Engineer: The target is a TetR/AcrR family transcriptional regulator from Pseudomonadota: MTSVSAPIHPRKTPRQSRSRATCEAILQAAARILERDGAEALNTNQIADLAGVSIGSLYQYYPTKEAILAELIRQMRHEMHDDMVTAVTQSSGQGLEREVDALISATLRHHMRNPKLAQALEHIEDQLPMDTEIAQLKQNMARLVVDALARYGINDPEATAFDLVAIGHGMSHAAIAAGHQDFDNLHRRIRRAVLGYLQQAPSD

The starting design is an 83-residue minibinder: DDDDDDDDDDDEKLVAVIAIMIPLIREYASQPGGDEDELQDAVEDVVEEYNLNDDNLQIVFELYSKFMEALESGDEELLALLS

The two are predicted to dock like this:
């Protein structure tokens, strides 16, 4: 949207609205190609064609293919963060084990909605430089875990949350990369690891 | 079937597109009240003809964007490349 100045004093809302719809069409086209054909089939000519935009217009909005992919990943991580906030809000006051279950479900939900797209985006995310917004979202999600542990009186909640996030992410990432699709079983295994870790509290 | 031949072909396409695009931008810049939409359409037609890969599309449109920004801002160092 930065390539052309308006020749008169137009309202920002109509141009902002059209520009937003175009960006959404580009993102939806890229997501569709990733889901259908995988990351290796993705190119900007195909995205532009499926989105119904010119290749020049695509590059006006996204200077690289990687910018498109980063935005899809940002959207995925925003959805995950929102799901975790909802999980905390709805399970608050129901006990640590209930909140752990809700948080695990929230972190797996995007894979259950669209397994092929989520798998492709996580693989791409591993290969891209860390975007500042994505890093902030991951820190915000980790903070939700820290705060939950602190509410239930867990000692050293920051170090504990760091370990629990590593356990949950490591187990889910490995299982998904290996093609495991039984998310109920994965949830139970992550729950066992997390609660097992928490039960090893040191004696006073 | 040689990977070097494929790379050379893509480089030749990029050079060809840039060689056509620069005169198009120069002609646009030389005319008061030039139609930017016509310029963009002409550049996109050339780009489509050569079927550039993603890396080369990025280079072409980055260069296009830089020249268009220079025309708006009066960046004389970059504009000198059009003369």
């Amino acid at each position: 949207m930065t390539s052309v100045s308006a020749p008169i004093h137009p309202r920002k809302t109509p141009r902002q609205s059209r520009s937003r719809a175009t960006c959404e069409a580009i993102l939806q086209a890229a997501a569709r190609i990733l889901e259908r054909d995988g990351a290796e089939a993705l190119n900007t000519n195909q995205i532009a064609d499926l989105a119904g935009v010119s290749i020049g217009s695509l590059y006006q909005y996204y200077p690289t293919k990687e910018a498109i992919l980063a935005e899809l990943i940002r959207q995925m991580r925003h959805e995950m963060h929102d799901d975790m906030v909802t999980a905390v809000t709805q399970s608050s006051g129901q006990g640590l084990e209930r909140e752990v279950d809700a948080l695990i479900s929230a972190t797996l939900r995007h894979h259950m909605r669209n397994p092929k797209l989520a798998q492709a985006l996580e693989h791409i995310e591993d290969q891209l430089p860390m975007d500042t917004e994505i890093a902030q979202l991951k820190q915000n999600m980790a903070r939700l875990v820290v705060d939950a542990l602190a509410r239930y009186g867990i000692n050293d909640p920051e170090a504990t949350a760091f370990d629990l996030v590593a356990i949950g992410h490591g187990m889910s990432h490995a299982a998904i990369a290996a093609g495991h699709q039984d998310f109920d079983n994965l949830h139970r295994r992550i729950r066992r690891a997390v609660l097992g870790y928490l039960q090893q509290a040191p004696s006073d | 079937d040689d990977d070097d031949d494929d790379d050379d072909d893509d480089d030749e396409k990029l050079v060809a597109v840039i060689a056509i695009m620069i005169p198009l931008i120069r002609e646009y810049a030389s005319q008061p009240g030039g139609d930017e939409d016509e310029l963009q359409d002409a550049v996109e037609d050339v780009v489509e003809e050569y079927n550039l890969n993603d890396d080369n599309l990025q280079i072409v449109f980055e260069l296009y964007s830089k020249f268009m920004e220079a025309l708006e801002s009066g960046d004389e160092e970059l504009l000198a490349l059009l003369s």

How does it sit?

Analyst: Its second and third helices meet a largely helical patch. From helix 2, Gln40 hydrogen-bonds to target Gln60, and Glu44 to target Ser54 and Gly56. From helix 3, Asp54 engages target Asn43, Thr44 and Lys65, Gln58 rests on target Thr64, and Leu57 and Phe61 cover target Ile55 and Tyr59. All structures and outcomes here come from computation, not laboratory measurement.

Engineer: Binder Leu52, in a loop, only grazes target Asn45. What does L52I do?

Analyst: Computed binding goes down sharply, and no reliable pose emerges. So faint a contact doesn't explain that, though branching nearer the backbone might disturb the loop.

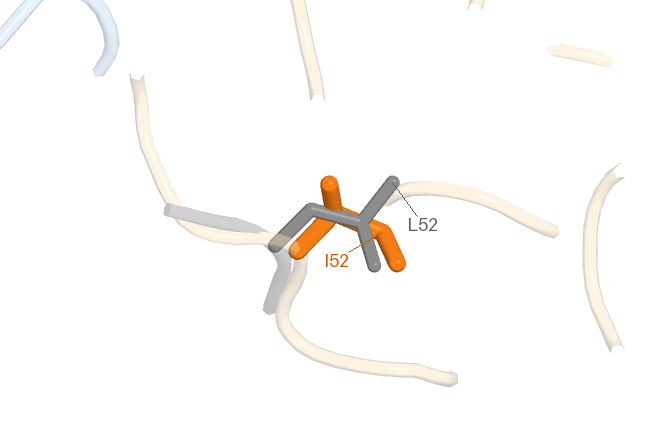
Close-up of L52I, with the old side chain gray, the new one orange, and no target residue (blue elsewhere) near enough to draw. Here and below, any dashes link polar atoms that lie close in one sampled model; only those that persist from model to model count as bonds in the text.

Engineer: What about E36A+Q40E+F61M? Binder Glu36 has no lasting contact, Gln40 bonds to target Gln60, and Phe61 lies against target Ile55, Gly56 and Tyr59.

Analyst: This variant is predicted to bind far worse and cannot be placed with confidence. Losing the aromatic ring is a plausible cause, but the three effects can't be separated.

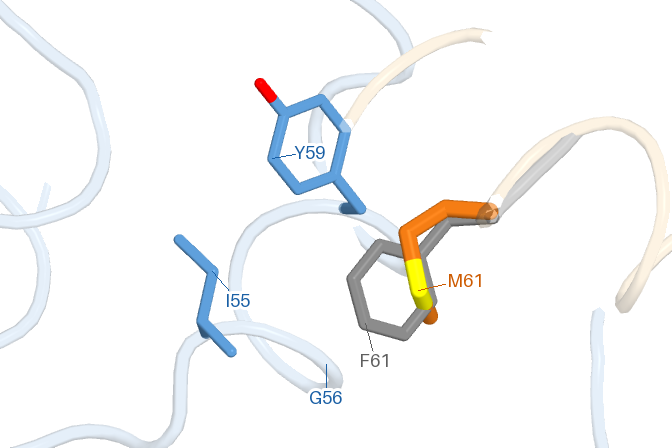
F61M beside target Ile55, Gly56 and Tyr59.

Engineer: L57M changes the helix 3 leucine touching target Ile55 and Tyr59. How does it fare?

Analyst: Predicted affinity is lower. Methionine keeps both partners and reaches target Asn45, while the pose shifts. Leucine's shorter, branched shape probably fits better, so an added contact needn't be a gain.

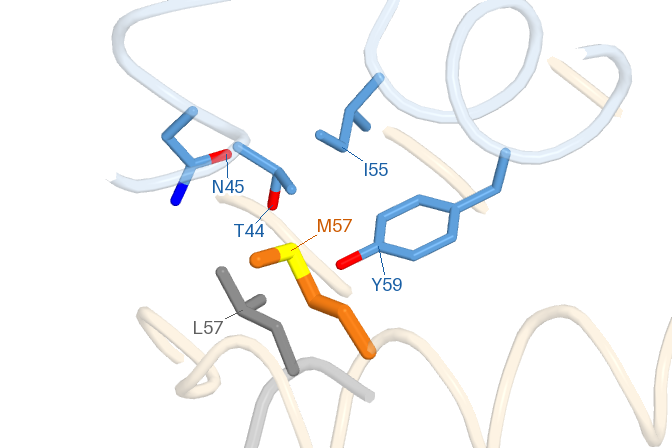
L57M with target Thr44, Asn45, Ile55 and Tyr59.

Engineer: And E44L+D54S+L57T? Binder Glu44 bonds to target Ser54 and Gly56, Asp54 pairs with target Thr44 and Lys65, and Leu57 covers target Ile55 and Tyr59.

Analyst: The combination is predicted to destabilize the complex severely, leaving no dependable pose. It removes two carboxylates and shrinks a hydrophobic side chain, any of which could be responsible.

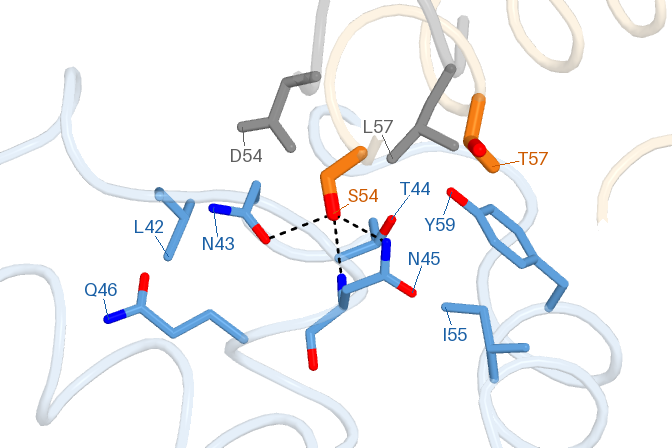
D54S and L57T with target Leu42 through Gln46, Ile55 and Yyr59's neighboring surface omitted from view aside from Tyr59 itself.

Engineer: F61V alone replaces the binder's ring over target Ile55, Gly56 and Tyr59. What follows?

Analyst: Computed binding goes down steeply, and the placement becomes uncertain. Glycine has no side chain, so a broad ring can lie close against the target helix there. Valine is probably too short to span that surface.

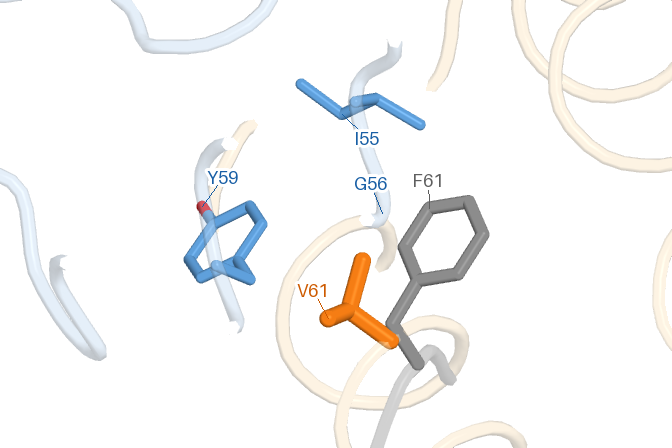
F61V facing target Ile55, Gly56 and Tyr59.

Engineer: In N51Q+L52Y+D54Y, both binder loop residues start out brushing target Asn45, while Asp54 hydrogen-bonds to target Thr44 and forms a salt bridge with target Lys65. The result?

Analyst: It is predicted to be strongly deleterious, with no convincing pose. Tyrosine cannot replace aspartate's charge, though the loop mutations may also contribute.

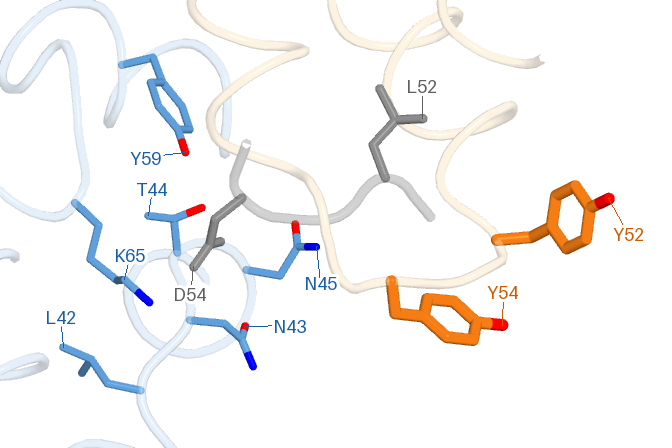
D54Y and L52Y near target Leu42 through Asn45, Tyr59 and Lys65.

Engineer: What does L57F do where the binder's leucine meets target Ile55 and Tyr59?

Analyst: Predicted affinity is far lower, and the binder has no trustworthy placement. Together with methionine, this suggests that the site selects for shape and that hydrophobicity alone is insufficient.

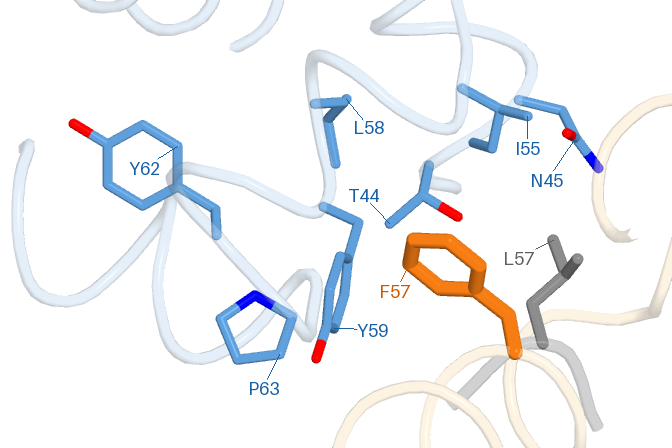
L57F among target residues including Ile55, Leu58, Tyr59 and Tyr62.

Engineer: Binder Glu44 hydrogen-bonds to target Ser54 and the backbone of target Gly56. What happens with E44A?

Analyst: It is predicted to bind much worse, without a settled pose. Alanine's side chain cannot accept hydrogen bonds, which suggests that those bonds help anchor helix 2. The starting design remains the parent.

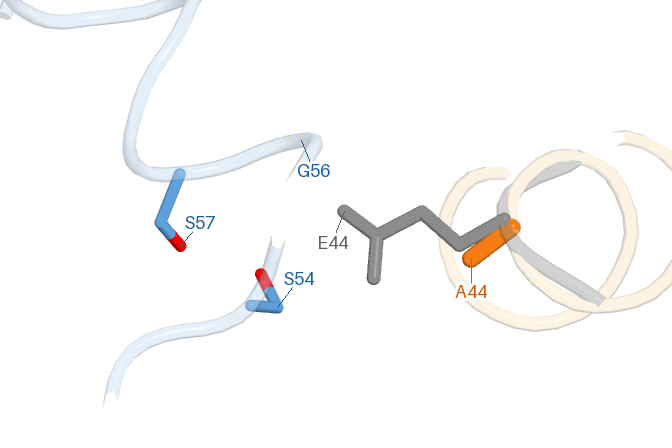
E44A beside target Ser54, Gly56 and Ser57.

Engineer: Binder Gln40 hydrogen-bonds to target Gln60. What happens with Q40S?

Analyst: Computed binding goes up, and this variant becomes the parent. Ser40 makes no persistent contact, the pose shifts, and binder Glu44 stops packing against target Gly56 while keeping its hydrogen bonds. The contacts don't explain the gain, but the glutamine's bond appears dispensable.

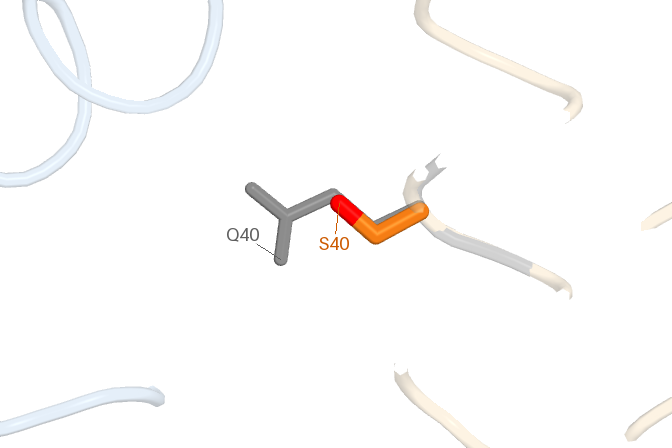
Q40S, with no target residue close enough to draw.

Engineer: E72D shortens a helix 3 residue with no regular target partner. Does it matter?

Analyst: It is predicted to be neutral and isn't kept. The pose moves, but aspartate also finds no stable partner, which probably explains the indifference.

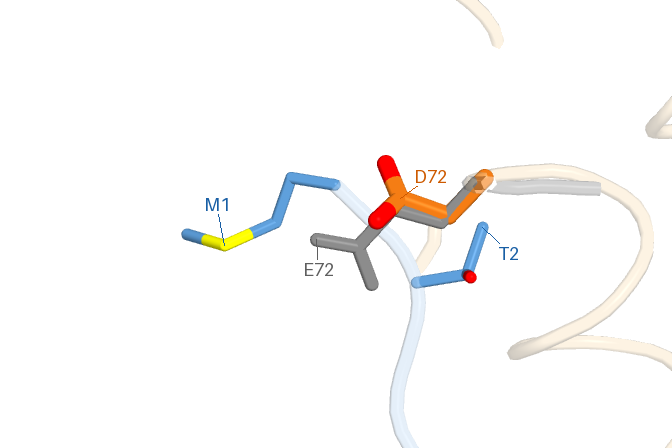
E72D with target Met1 and Thr2.

Engineer: How about D41E+D54E+E69D? Binder Asp41 has no lasting contact, Asp54 engages target Asn43, Thr44 and Lys65, and Glu69 skims target His9.

Analyst: Predicted affinity is much lower than the parent's. In a shifted pose, Glu54 retains only the packing against target Asn43, losing the hydrogen bonds and salt bridge. Binder Leu52 also loses a backbone hydrogen bond to target Asn45. Glu41 stays unengaged, and Asp69 gains a salt bridge to target Arg11. Glutamate probably overreaches at position 54 despite keeping the charge, although that mutation isn't isolated.

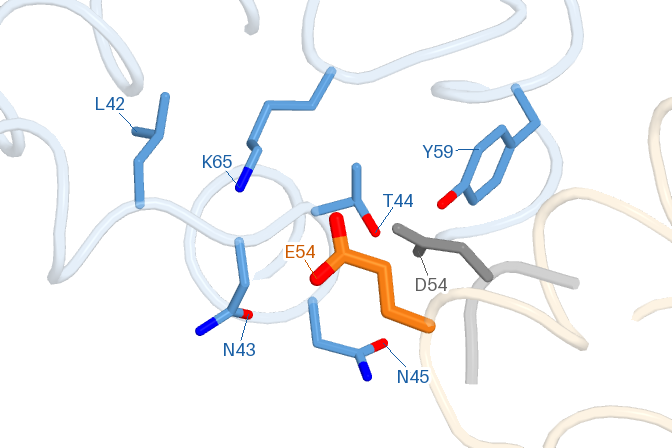
D54E with target Leu42 through Asn45, Tyr59 and Lys65.

Engineer: E44D shortens the binder side chain bonded to target Ser54 and Gly56. What is the effect?

Analyst: It is predicted to stabilize the complex, so the parent now carries Q40S+E44D. Aspartate preserves the hydrogen bonds, the pose adjusts, and binder Val47 now rests against target Ile55. The shorter reach may draw helix 2 closer to the target.

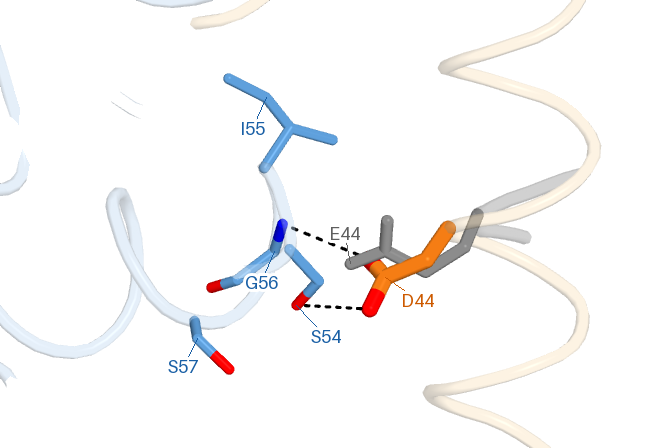
E44D beside target Ser54, Ile55, Gly56 and Ser57.

Engineer: Consider S40L+Q58E+M68L. Binder Ser40 and Met68 have no consistent contacts, and Gln58 leans on target Thr64.

Analyst: The set is predicted to be beneficial, and all three mutations enter the parent. Leu40 packs against target Gly56 and Gln60. Glu58 touches target Tyr59 and Thr64 and hydrogen-bonds to the backbone of target Lys65, though it sits near the like charge of target Glu66. Leu68 remains unengaged. The added packing and bond plausibly outweigh any repulsion, but no single mutation can take the credit.

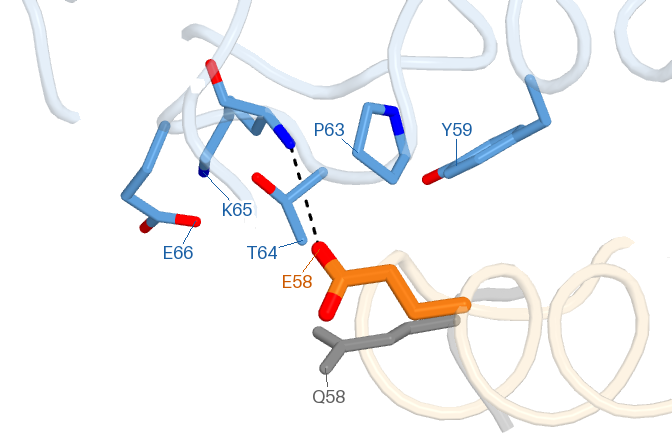
Q58E with target Tyr59, Pro63, Thr64, Lys65 and Glu66.

Engineer: E76Q removes a charge in binder helix 4, at a position without sustained target contact. What changes?

Analyst: Computed binding stays about level, and the parent is retained. Glutamine has no steady partner either, so this charge seems to matter little.

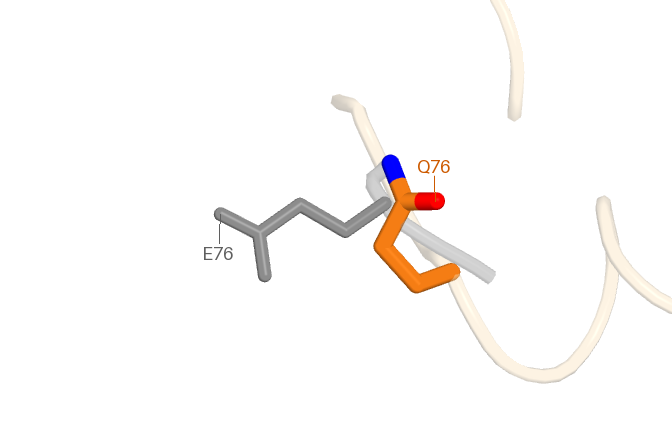
E76Q, with no target residue within drawing range.

Engineer: And L40I+E48V+F61W? Binder Leu40 contacts target Gly56 and Gln60, Glu48 grazes target Ser54 and Ile55, and Phe61 covers target Ile55, Gly56 and Tyr59.

Analyst: The variant is predicted to bind far worse, and no credible pose is found. Tryptophan may be too bulky, while isoleucine and valine favor helices less than the residues they replace. Their shares are unknown.

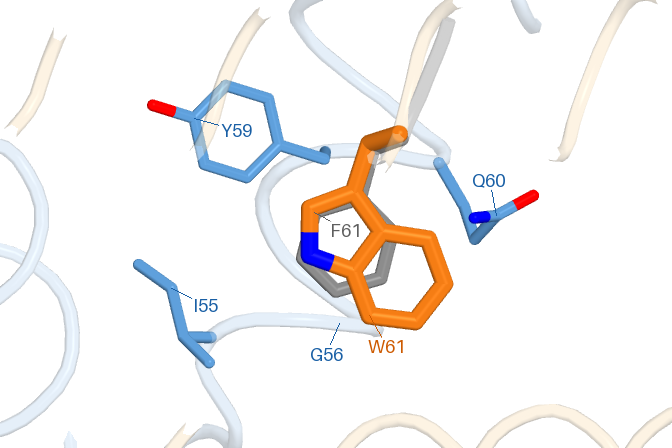
F61W against target Ile55, Gly56, Tyr59 and Gln60.

Engineer: Binder Glu62, in helix 3, has no enduring target contact. What does E62F do?

Analyst: Predicted affinity is essentially unchanged, and the mutation isn't carried forward. The ring gains no stable contact, presumably because this position points away from the target.

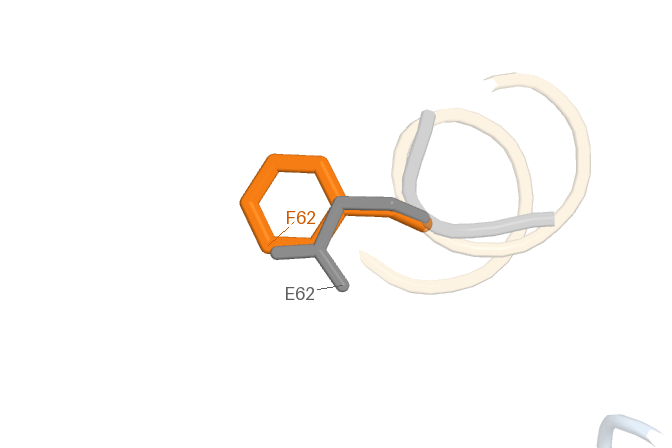
E62F, with no target residue near enough to appear.

Engineer: Which design comes out best overall?

Analyst: The one carrying Q40L+E44D+Q58E+M68L relative to the start. It is predicted to bind far better than the starting design, with moderate confidence in the modelled interface. Its sequence is: DDDDDDDDDDDEKLVAVIAIMIPLIREYASQPGGDEDELLDAVDDVVEEYNLNDDNLEIVFELYSKFLEALESGDEELLALLS

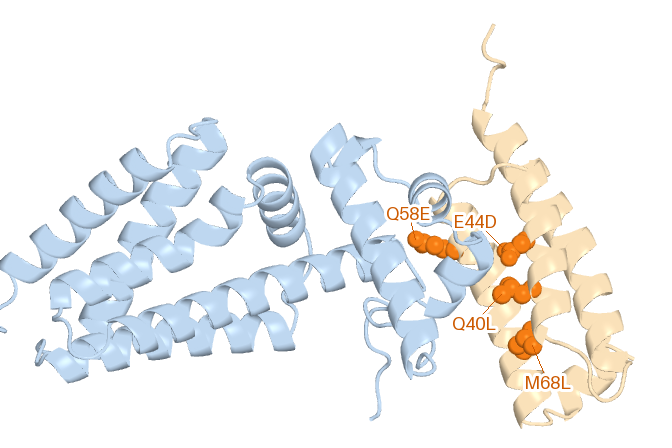
The whole final complex, with the target pale blue, the binder pale orange and the side chains changed by Q40L+E44D+Q58E+M68L as orange spheres.

Engineer: So what does this target want from a binder?

Analyst: The predictions favor a closely fitted hydrophobic center, with binder Leu57 and Phe61 over target Ile55 and Tyr59, supported by Val47. Around it they favor short carboxylates: Asp44 for target Ser54 and the Gly56 backbone, and Asp54 for target Thr44 and Lys65, though position 54 is only ever changed alongside others. Binder Leu40 and Glu58 extend the interface, with support only as part of a combination.

They disfavor methionine or phenylalanine at binder position 57, valine at 61, alanine at 44 and isoleucine at 52, whose backbone bonds to target Asn45 in the final design. The mutations at binder positions 62, 72 and 76 make little difference. At the interface, match length and shape as well as chemistry, since even conservative swaps can move computed binding either way.